Scientist: This site asks a binder to satisfy the backbone hydrogen bonds of an exposed strand, cover hydrophobic side chains on that strand and a nearby helix, and accommodate the polar groups around them. The target is a bacterial 4a-hydroxytetrahydrobiopterin dehydratase, and the design is a 72-residue minibinder.

The target sequence is: MTEDQALTEAEIQEFLNTYSNWELRDGWIRRKYGTPGWSHTLMLVNTIGYLAEAGNHHPDLSVGYAAVTVKLQTHKVHAITGKDISLAKKIEETVLWQPEADSPLDGFPKKWVH

The starting binder is: SNLRITSDYYFPSGFRAEIVIRDDDDGEGEFTITWSDEPPDPEGIPPEHKDRTFGGELLRLLDAFLELKRGQ

A model of the two together, with the target as the first chain:
């Protein structure tokens, strides 16, 4: 079977030090993303759903008009595992992505997700 | 707030999510999406679910929620 082992406090803190907009609260790592409103919010939620499906690990979500809160914990062990950290990183990289300065993709002049 | 609408959504893998929309303090609606602890079963997805998408289900629930709000 898998080794869904709870991470140590130090391992979790290492993640939080690098990804400083994430927090550990009540046994979940959490991040709230701001958006301009329903159109971007629902695109963001659908993107997170895709990543969750592709990674075979799914966060809980709280979704308001202009915000999505992502909560991650491994339910089987009621703790934070490497699955949670890995998915959190992928979500962050994807939803905050913008084209690089030398990219053929122009990008939008305004950042929509914060 | 009393208005609450729920739905189950099945991802292609068979993972089931419960989607709830409720009144928030501003009356805009807020979704809570939580995942079933059950093992995923792609063969157990209801046949009527085949044409649903995650984003489509959220929009359907939002539209239904807003329609009921107008009737209050």
């Amino acid at each position: 079977m898998t080794e869904d082992q709870a991470l140590t406090e130090a391992e979790i803190q290492e993640f939080l030090n690098t990804y400083s907009n994430w927090e550990l609260r009540d046994g979940w790592i959490r991040r709230k993303y701001g958006t301009p409103g329903w159109s971007h919010t629902l695109m963001l939620v659908n993107t997170i759903g895709y990543l969750a499906e592709a990674g075979n690990h799914h966060p809980d979500l709280s979704v308001g008009y202009a915000a999505v809160t992502v909560k991650l914990q491994t339910h089987k062990v009621h703790a934070i595992t490497g699955k949670d950290i890995s998915l959190a990183k992928k979500i962050e990289e994807t939803v905050l992505w913008q084209p690089e300065a030398d990219s053929p993709l122009d990008g939008f002049p305004k950042k929509w997700v914060h | 707030s009393n208005l609450r609408i729920t739905s189950d959504y099945y991802f292609p893998s068979g993972f089931r999510a419960e989607i709830v929309i409720r009144d928030d303090d501003d009356g805009e609606g807020e979704f809570t999406i939580t995942w079933s602890d059950e093992p995923p079963d792609p063969e157990g997805i209801p046949p009527e679910h085949k044409d649903r998408t995650f984003g489509g289900e959220l929009l359907r629930l939002l539209d239904a929620f807003l329609e009921l709000k107008r009737g209050q």

How do they meet?

Colleague: All the structures and binding effects here are computed predictions, not laboratory measurements. The binder's third strand pairs with the target strand, its F31 and I33 making backbone hydrogen bonds to target V63 and L61. Its first helix lays F54, L58, L59 and L62 across target W38, L42, V45 and G49. From the binder's loops, S13 and D37 hydrogen-bond to target E53 and H75.

Scientist: What happens with E30M and T34K, both in the binder's third strand?

Colleague: Predicted binding is reduced, so the starting design remains the current lead. In it, binder E30 hydrogen-bonds to target S62, and binder T34 rests against target D60. Methionine cannot replace that bond, but the mutant has no reliable placement, and neither change can be blamed individually.

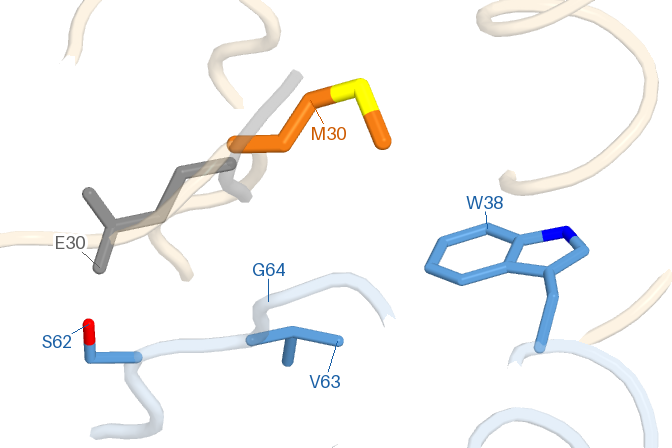
E30M is shown near target W38, S62, V63 and G64, with the old side chain gray, the new one orange and target residues blue. These views use one predicted model apiece and draw its polar contacts as dashes; only those that persist from model to model count as bonds in the text.

Scientist: What about F54L, in the binder's first helix?

Colleague: Predicted affinity rises, and this mutant becomes the current lead. Phenylalanine touches target V45 and G49, whereas leucine keeps only V45. Meanwhile, binder T53 gains a hydrogen bond to target N46, and binder L58 reaches target V63. The smaller side chain may let its neighbours settle closer while still covering the valine.

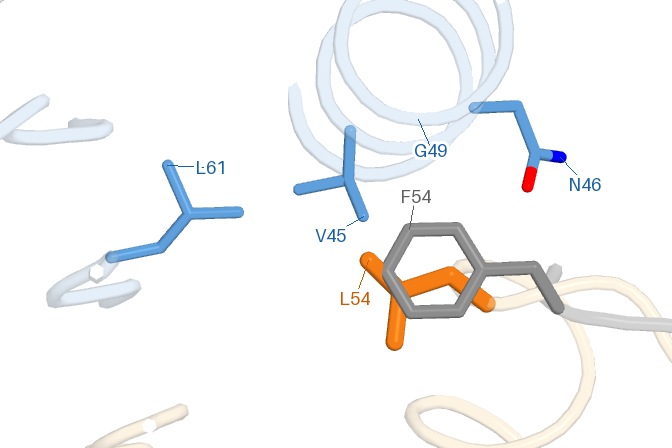
F54L is shown with target V45, N46, G49 and L61.

Scientist: And L58P, a turn further along that helix?

Colleague: It is expected to hurt badly, and leucine stays. Binder L58 lies against target L42, V45 and V63, bridging the target's helix and strand. With proline, no dependable arrangement emerges. Proline lacks the backbone NH that a helix needs, so it probably distorts the helix as well as removing hydrophobic bulk.

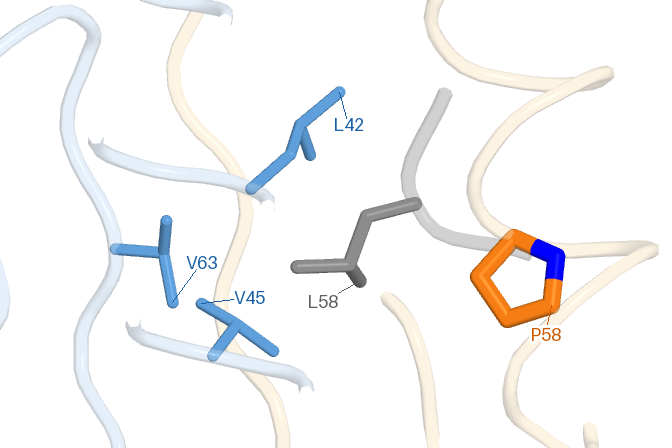
L58P appears beside target L42, V45 and V63.

Scientist: How does F31W fare in the binder's third strand?

Colleague: Predicted affinity falls sharply, so it is dropped. Like phenylalanine, tryptophan touches target W38 and V63 and keeps the backbone pairing with V63. The hydrogen bond from binder T53 to target N46 disappears, but that hardly explains so large a fall. The bigger ring may fit awkwardly.

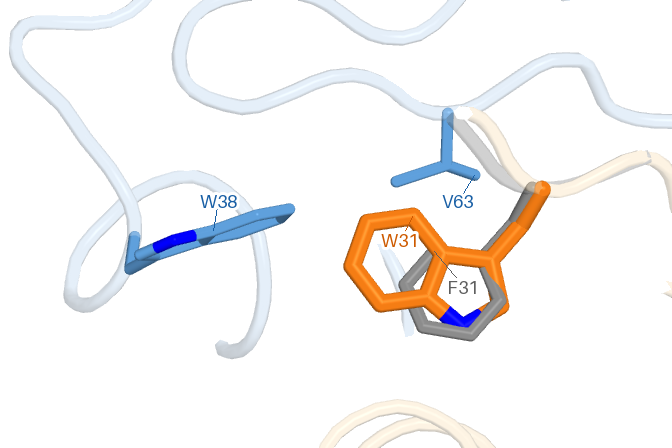
F31W is drawn with target W38 and V63.

Scientist: Suppose the same strand takes E28Y and I33Y.

Colleague: The pair is predicted to diminish binding greatly, and neither is kept. Binder position 28 goes from grazing target Y65 to resting against it, while binder Y33 retains isoleucine's packing and backbone bond with target L61. Binder T53 again loses its bond to target N46. Crowding by a tyrosine is conceivable, but the contacts leave the cause open.

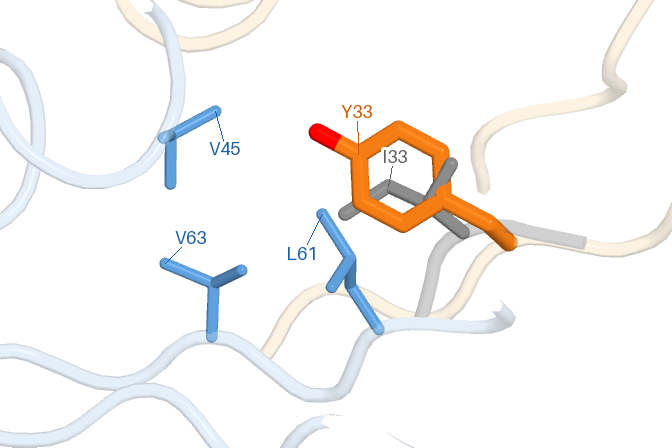
I33Y is shown among target V45, L61 and V63.

Scientist: What do L58M and L62F do in the binder's helix?

Colleague: They are expected to hurt, so both leucines remain. Binder M58 still meets target L42, V45 and V63, and binder F62 still meets target W38, although binder E30 loses its hydrogen bond to target S62. Since the hydrophobic partners are the same, side-chain shape may matter at one or both positions.

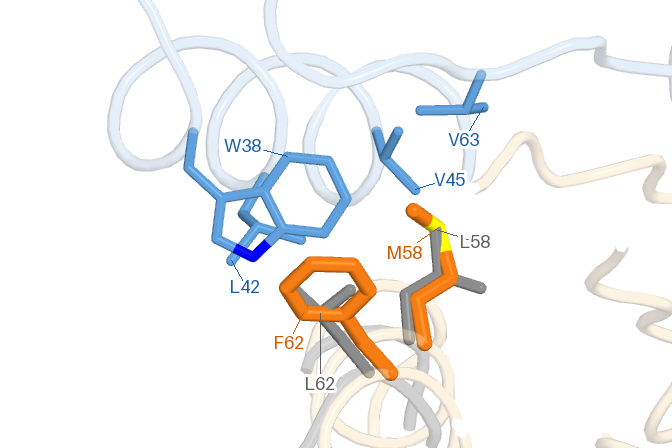
L58M and L62F appear with target W38, L42, V45 and V63.

Scientist: And T53Y, in the binder loop just before the helix?

Colleague: Predicted binding is reduced, and the current lead stands. Threonine hydrogen-bonds to target N46, which tyrosine only brushes, and binder T34 loses contact with target D60. Both side chains carry a hydroxyl, but tyrosine holds it at the far end of a rigid ring that may be hard to accommodate here.

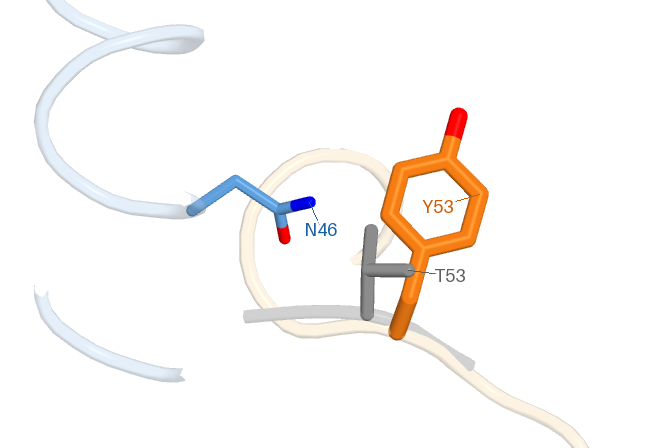
T53Y is shown beside target N46.

Scientist: What comes of pairing D37L in a binder loop with L54V in the helix?

Colleague: Predicted affinity falls steeply, and both are discarded. Binder position 37 trades its hydrogen bond to target H75 for packing against target H58 and P59. Valine, shorter than leucine, loosens the contact with target V45 and only skims N46. The binder shifts: its W35 gains target L61, but its E30, T53 and L58 lose target S62, N46 and V63, respectively. Either change could drive that movement.

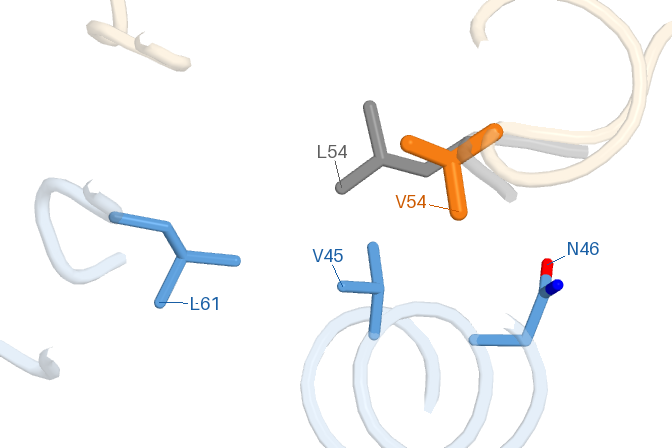
L54V is drawn with target V45, N46 and L61.

Scientist: How about S13N, in the loop after the binder's first strand?

Colleague: It is predicted to diminish binding severely, so serine stays. Binder S13 holds target E53 through both backbone and side-chain hydrogen bonds, a compact way to cradle a carboxylate. The longer asparagine may spoil that geometry, though the mutant's placement is too uncertain to tell.

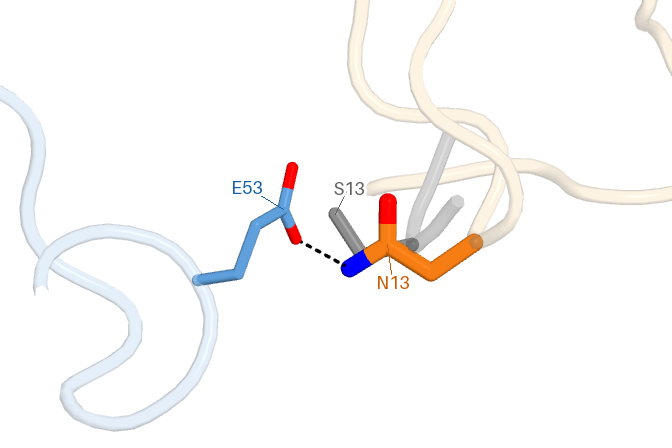
S13N appears next to target E53.

Scientist: What if the binder carries E30I and T53L together?

Colleague: Predicted binding is essentially unchanged, and the current lead is retained. Binder position 30 gives up its hydrogen bond to target S62 and just grazes V63. Binder position 53 swaps its bond to target N46 for packing against that residue. Those two bonds seem dispensable, although the changes could be offsetting each other.

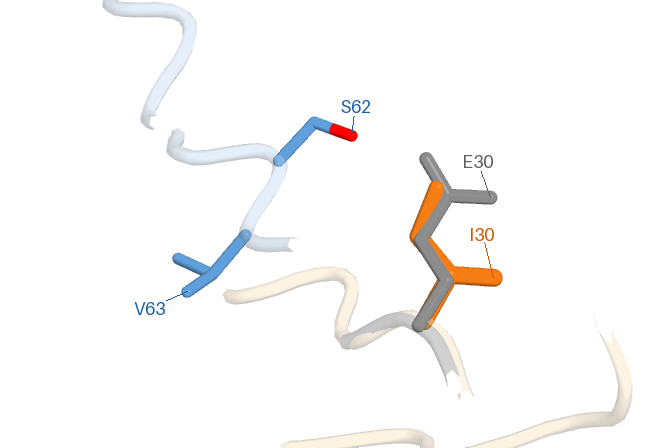
E30I is shown with target S62 and V63.

Scientist: And F11A, in the binder's first strand?

Colleague: It is predicted to boost binding greatly, and it joins F54L in the current lead. Phenylalanine touches target G49, E53 and H58, while alanine touches only E53. Binder E30, T34 and T53 also lose their contacts with target S62, D60 and N46. These losses do not explain the gain. Perhaps the large ring crowds this partly polar patch, and a small residue lets the binder sit more comfortably.

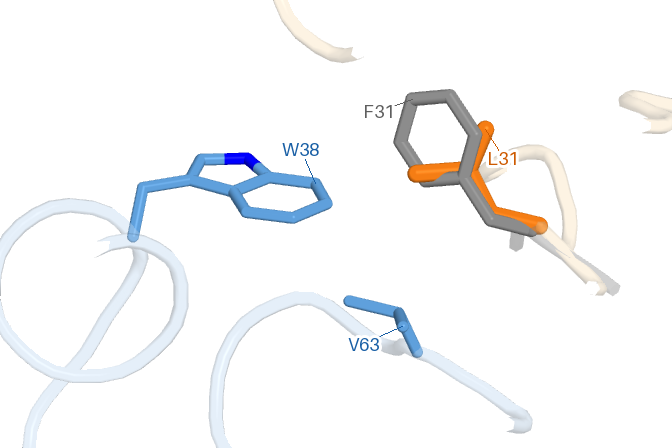
F11A is drawn with target G49, E53 and H58.

Scientist: What follows from A11L together with I33K in the binder's third strand?

Colleague: Predicted binding is much reduced, so neither is carried forward. In the current lead, binder A11 contacts target E53, and binder I33 pairs with and leans on target L61. The mutant cannot be placed with confidence. Leucine may bring back crowding, or lysine may put a charge against a hydrophobic surface, but their effects cannot be separated.

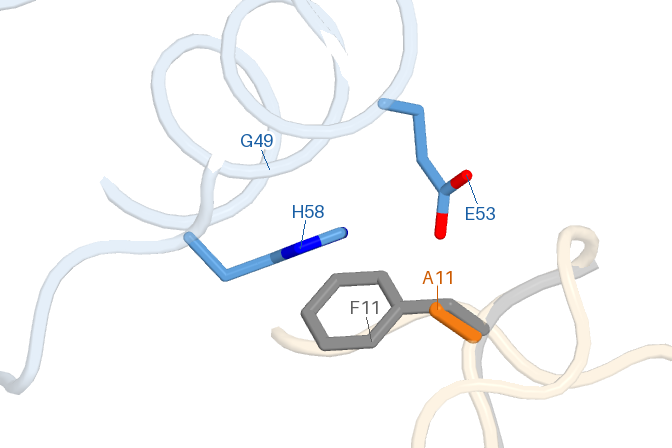
I33K appears with target P59, L61 and V63.

Scientist: How does the binder respond to A11T alone?

Colleague: Predicted affinity is about level, and alanine stays. Threonine keeps the contact with target E53 and adds a hydrogen bond to it, while binder F15 and T34 pick up target N56 and D60. A small polar residue appears acceptable here, but the extra contacts bring no clear advantage.

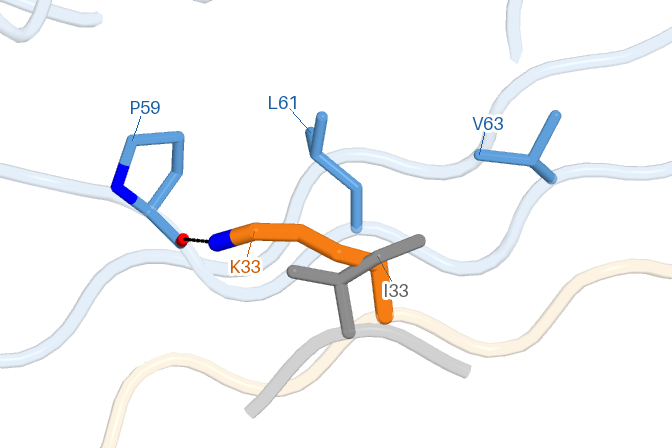
A11T is shown beside target E53 and H58.

Scientist: What about G55A, in the binder's helix?

Colleague: It is expected to make little difference, so glycine is kept. The backbone hydrogen bond to target N46 survives, and the added methyl group touches target L42 and N46. There seems to be room for a very small side chain.

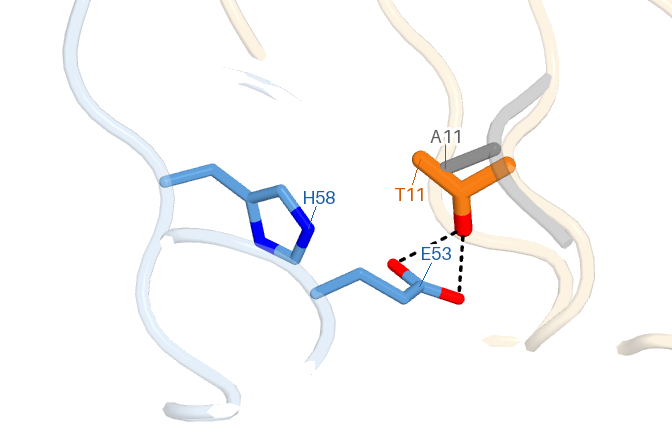
G55A is drawn with target L42, V45 and N46.

Scientist: And G29P in the binder's third strand, with L59Q in its helix?

Colleague: Predicted binding is improved, and both enter the current lead. Binder G29 lightly touches target W38, G64 and Y65, and proline is similarly peripheral, brushing V63 and G64. Binder L59 rests on target L42, whereas glutamine lies against target W38 and hydrogen-bonds to it. An amide suits tryptophan, which offers an NH as well as a broad ring, and proline might stiffen the binder's backbone. Either could supply the benefit.

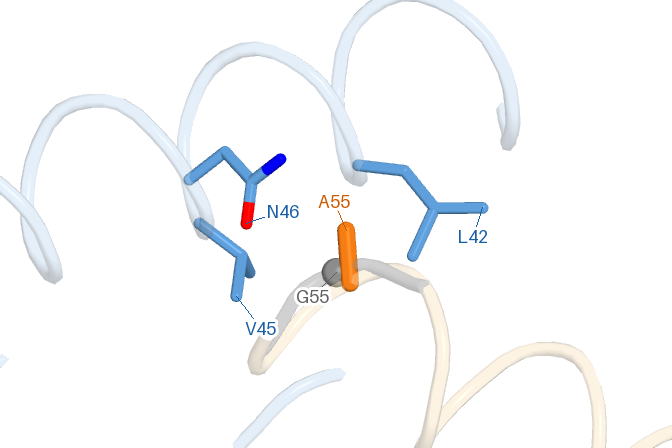
L59Q appears with target W38 and L42.

Scientist: What does G55Y do in the binder's helix?

Colleague: Predicted affinity falls, and glycine again stays. Tyrosine reaches target L42, but the backbone bond to target N46 is gone, and binder A11 loses contact with target E53. Since alanine is tolerated here, the likely trouble is a ring large enough to hold the helix away from the surface.

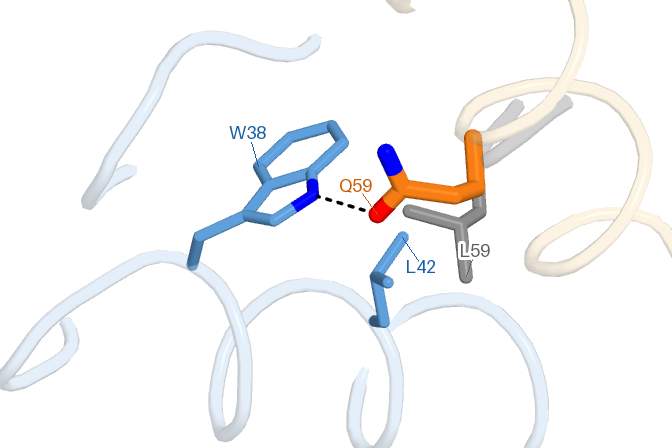
G55Y is shown among target L42, V45 and N46.

Scientist: How does F31H fare in the binder's third strand?

Colleague: It is expected to hurt greatly, and is not adopted. Binder F31 nestles against target W38 and V63 while pairing with the V63 backbone, but histidine yields no trustworthy arrangement. Its smaller, more polar ring probably covers this hydrophobic patch poorly. Leucine and tryptophan also fare badly, suggesting a need for phenylalanine's particular size and shape.

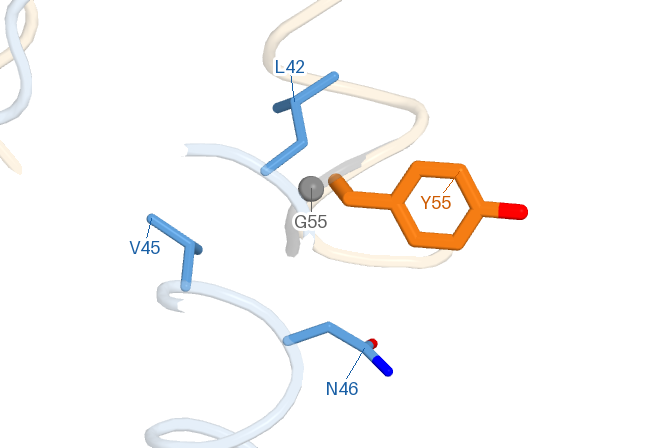
F31H is drawn with target W38, V63 and G64.

Scientist: One earlier change to the binder still needs describing: F31L, which comes between the E30I and T53L pair and F11A. How does it compare with the lead at that stage, carrying only F54L?

Colleague: Predicted affinity falls sharply, so phenylalanine is retained. The mutant has no reliable placement, and leucine probably cannot reproduce the flat ring's fit against target W38 and V63.

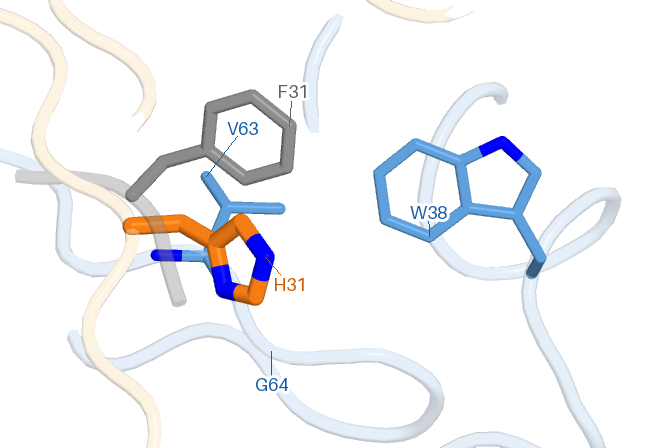
Binder position 31, here changed as F31H, is shown with target W38, V63 and G64.

Scientist: Which design ranks highest overall?

Colleague: The one carrying F11A, G29P, F54L and L59Q. Its predicted binding is greatly improved over the start, and its interface is modelled with confidence.

Its sequence is: SNLRITSDYYAPSGFRAEIVIRDDDDGEPEFTITWSDEPPDPEGIPPEHKDRTLGGELQRLLDAFLELKRGQ

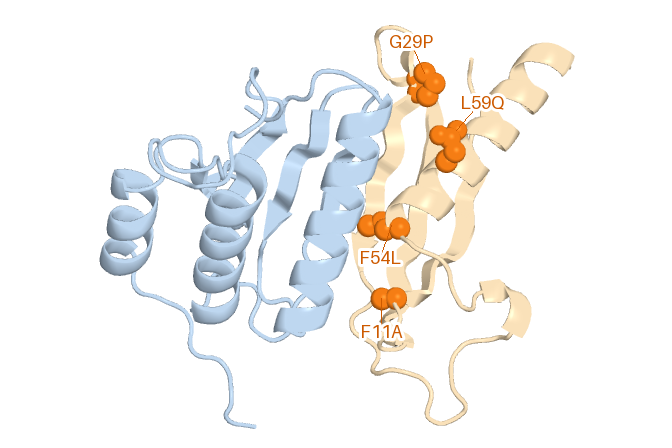
The final complex shows the target in pale blue and the binder in pale orange, with side chains that differ from the start as orange spheres.

Scientist: So what does this target want from a binder?

Colleague: The predictions favor a strand that pairs with target L61 and V63, with phenylalanine at binder position 31 and isoleucine at 33. Beside it, they favor leucines at binder positions 54, 58 and 62 covering target V45, L42 and W38, and glutamine at 59 in combination with proline at 29. Binder S13 holds target E53, binder F15 and W35 cover target H58, and binder D37 bonds to target H75. Binder positions 11 and 55 do best small: alanine or threonine at 11, glycine or alanine at 55. The things to avoid are large rings at binder positions 11 and 53 through 55, proline within the helix, and even similar-looking replacements for S13 or F31.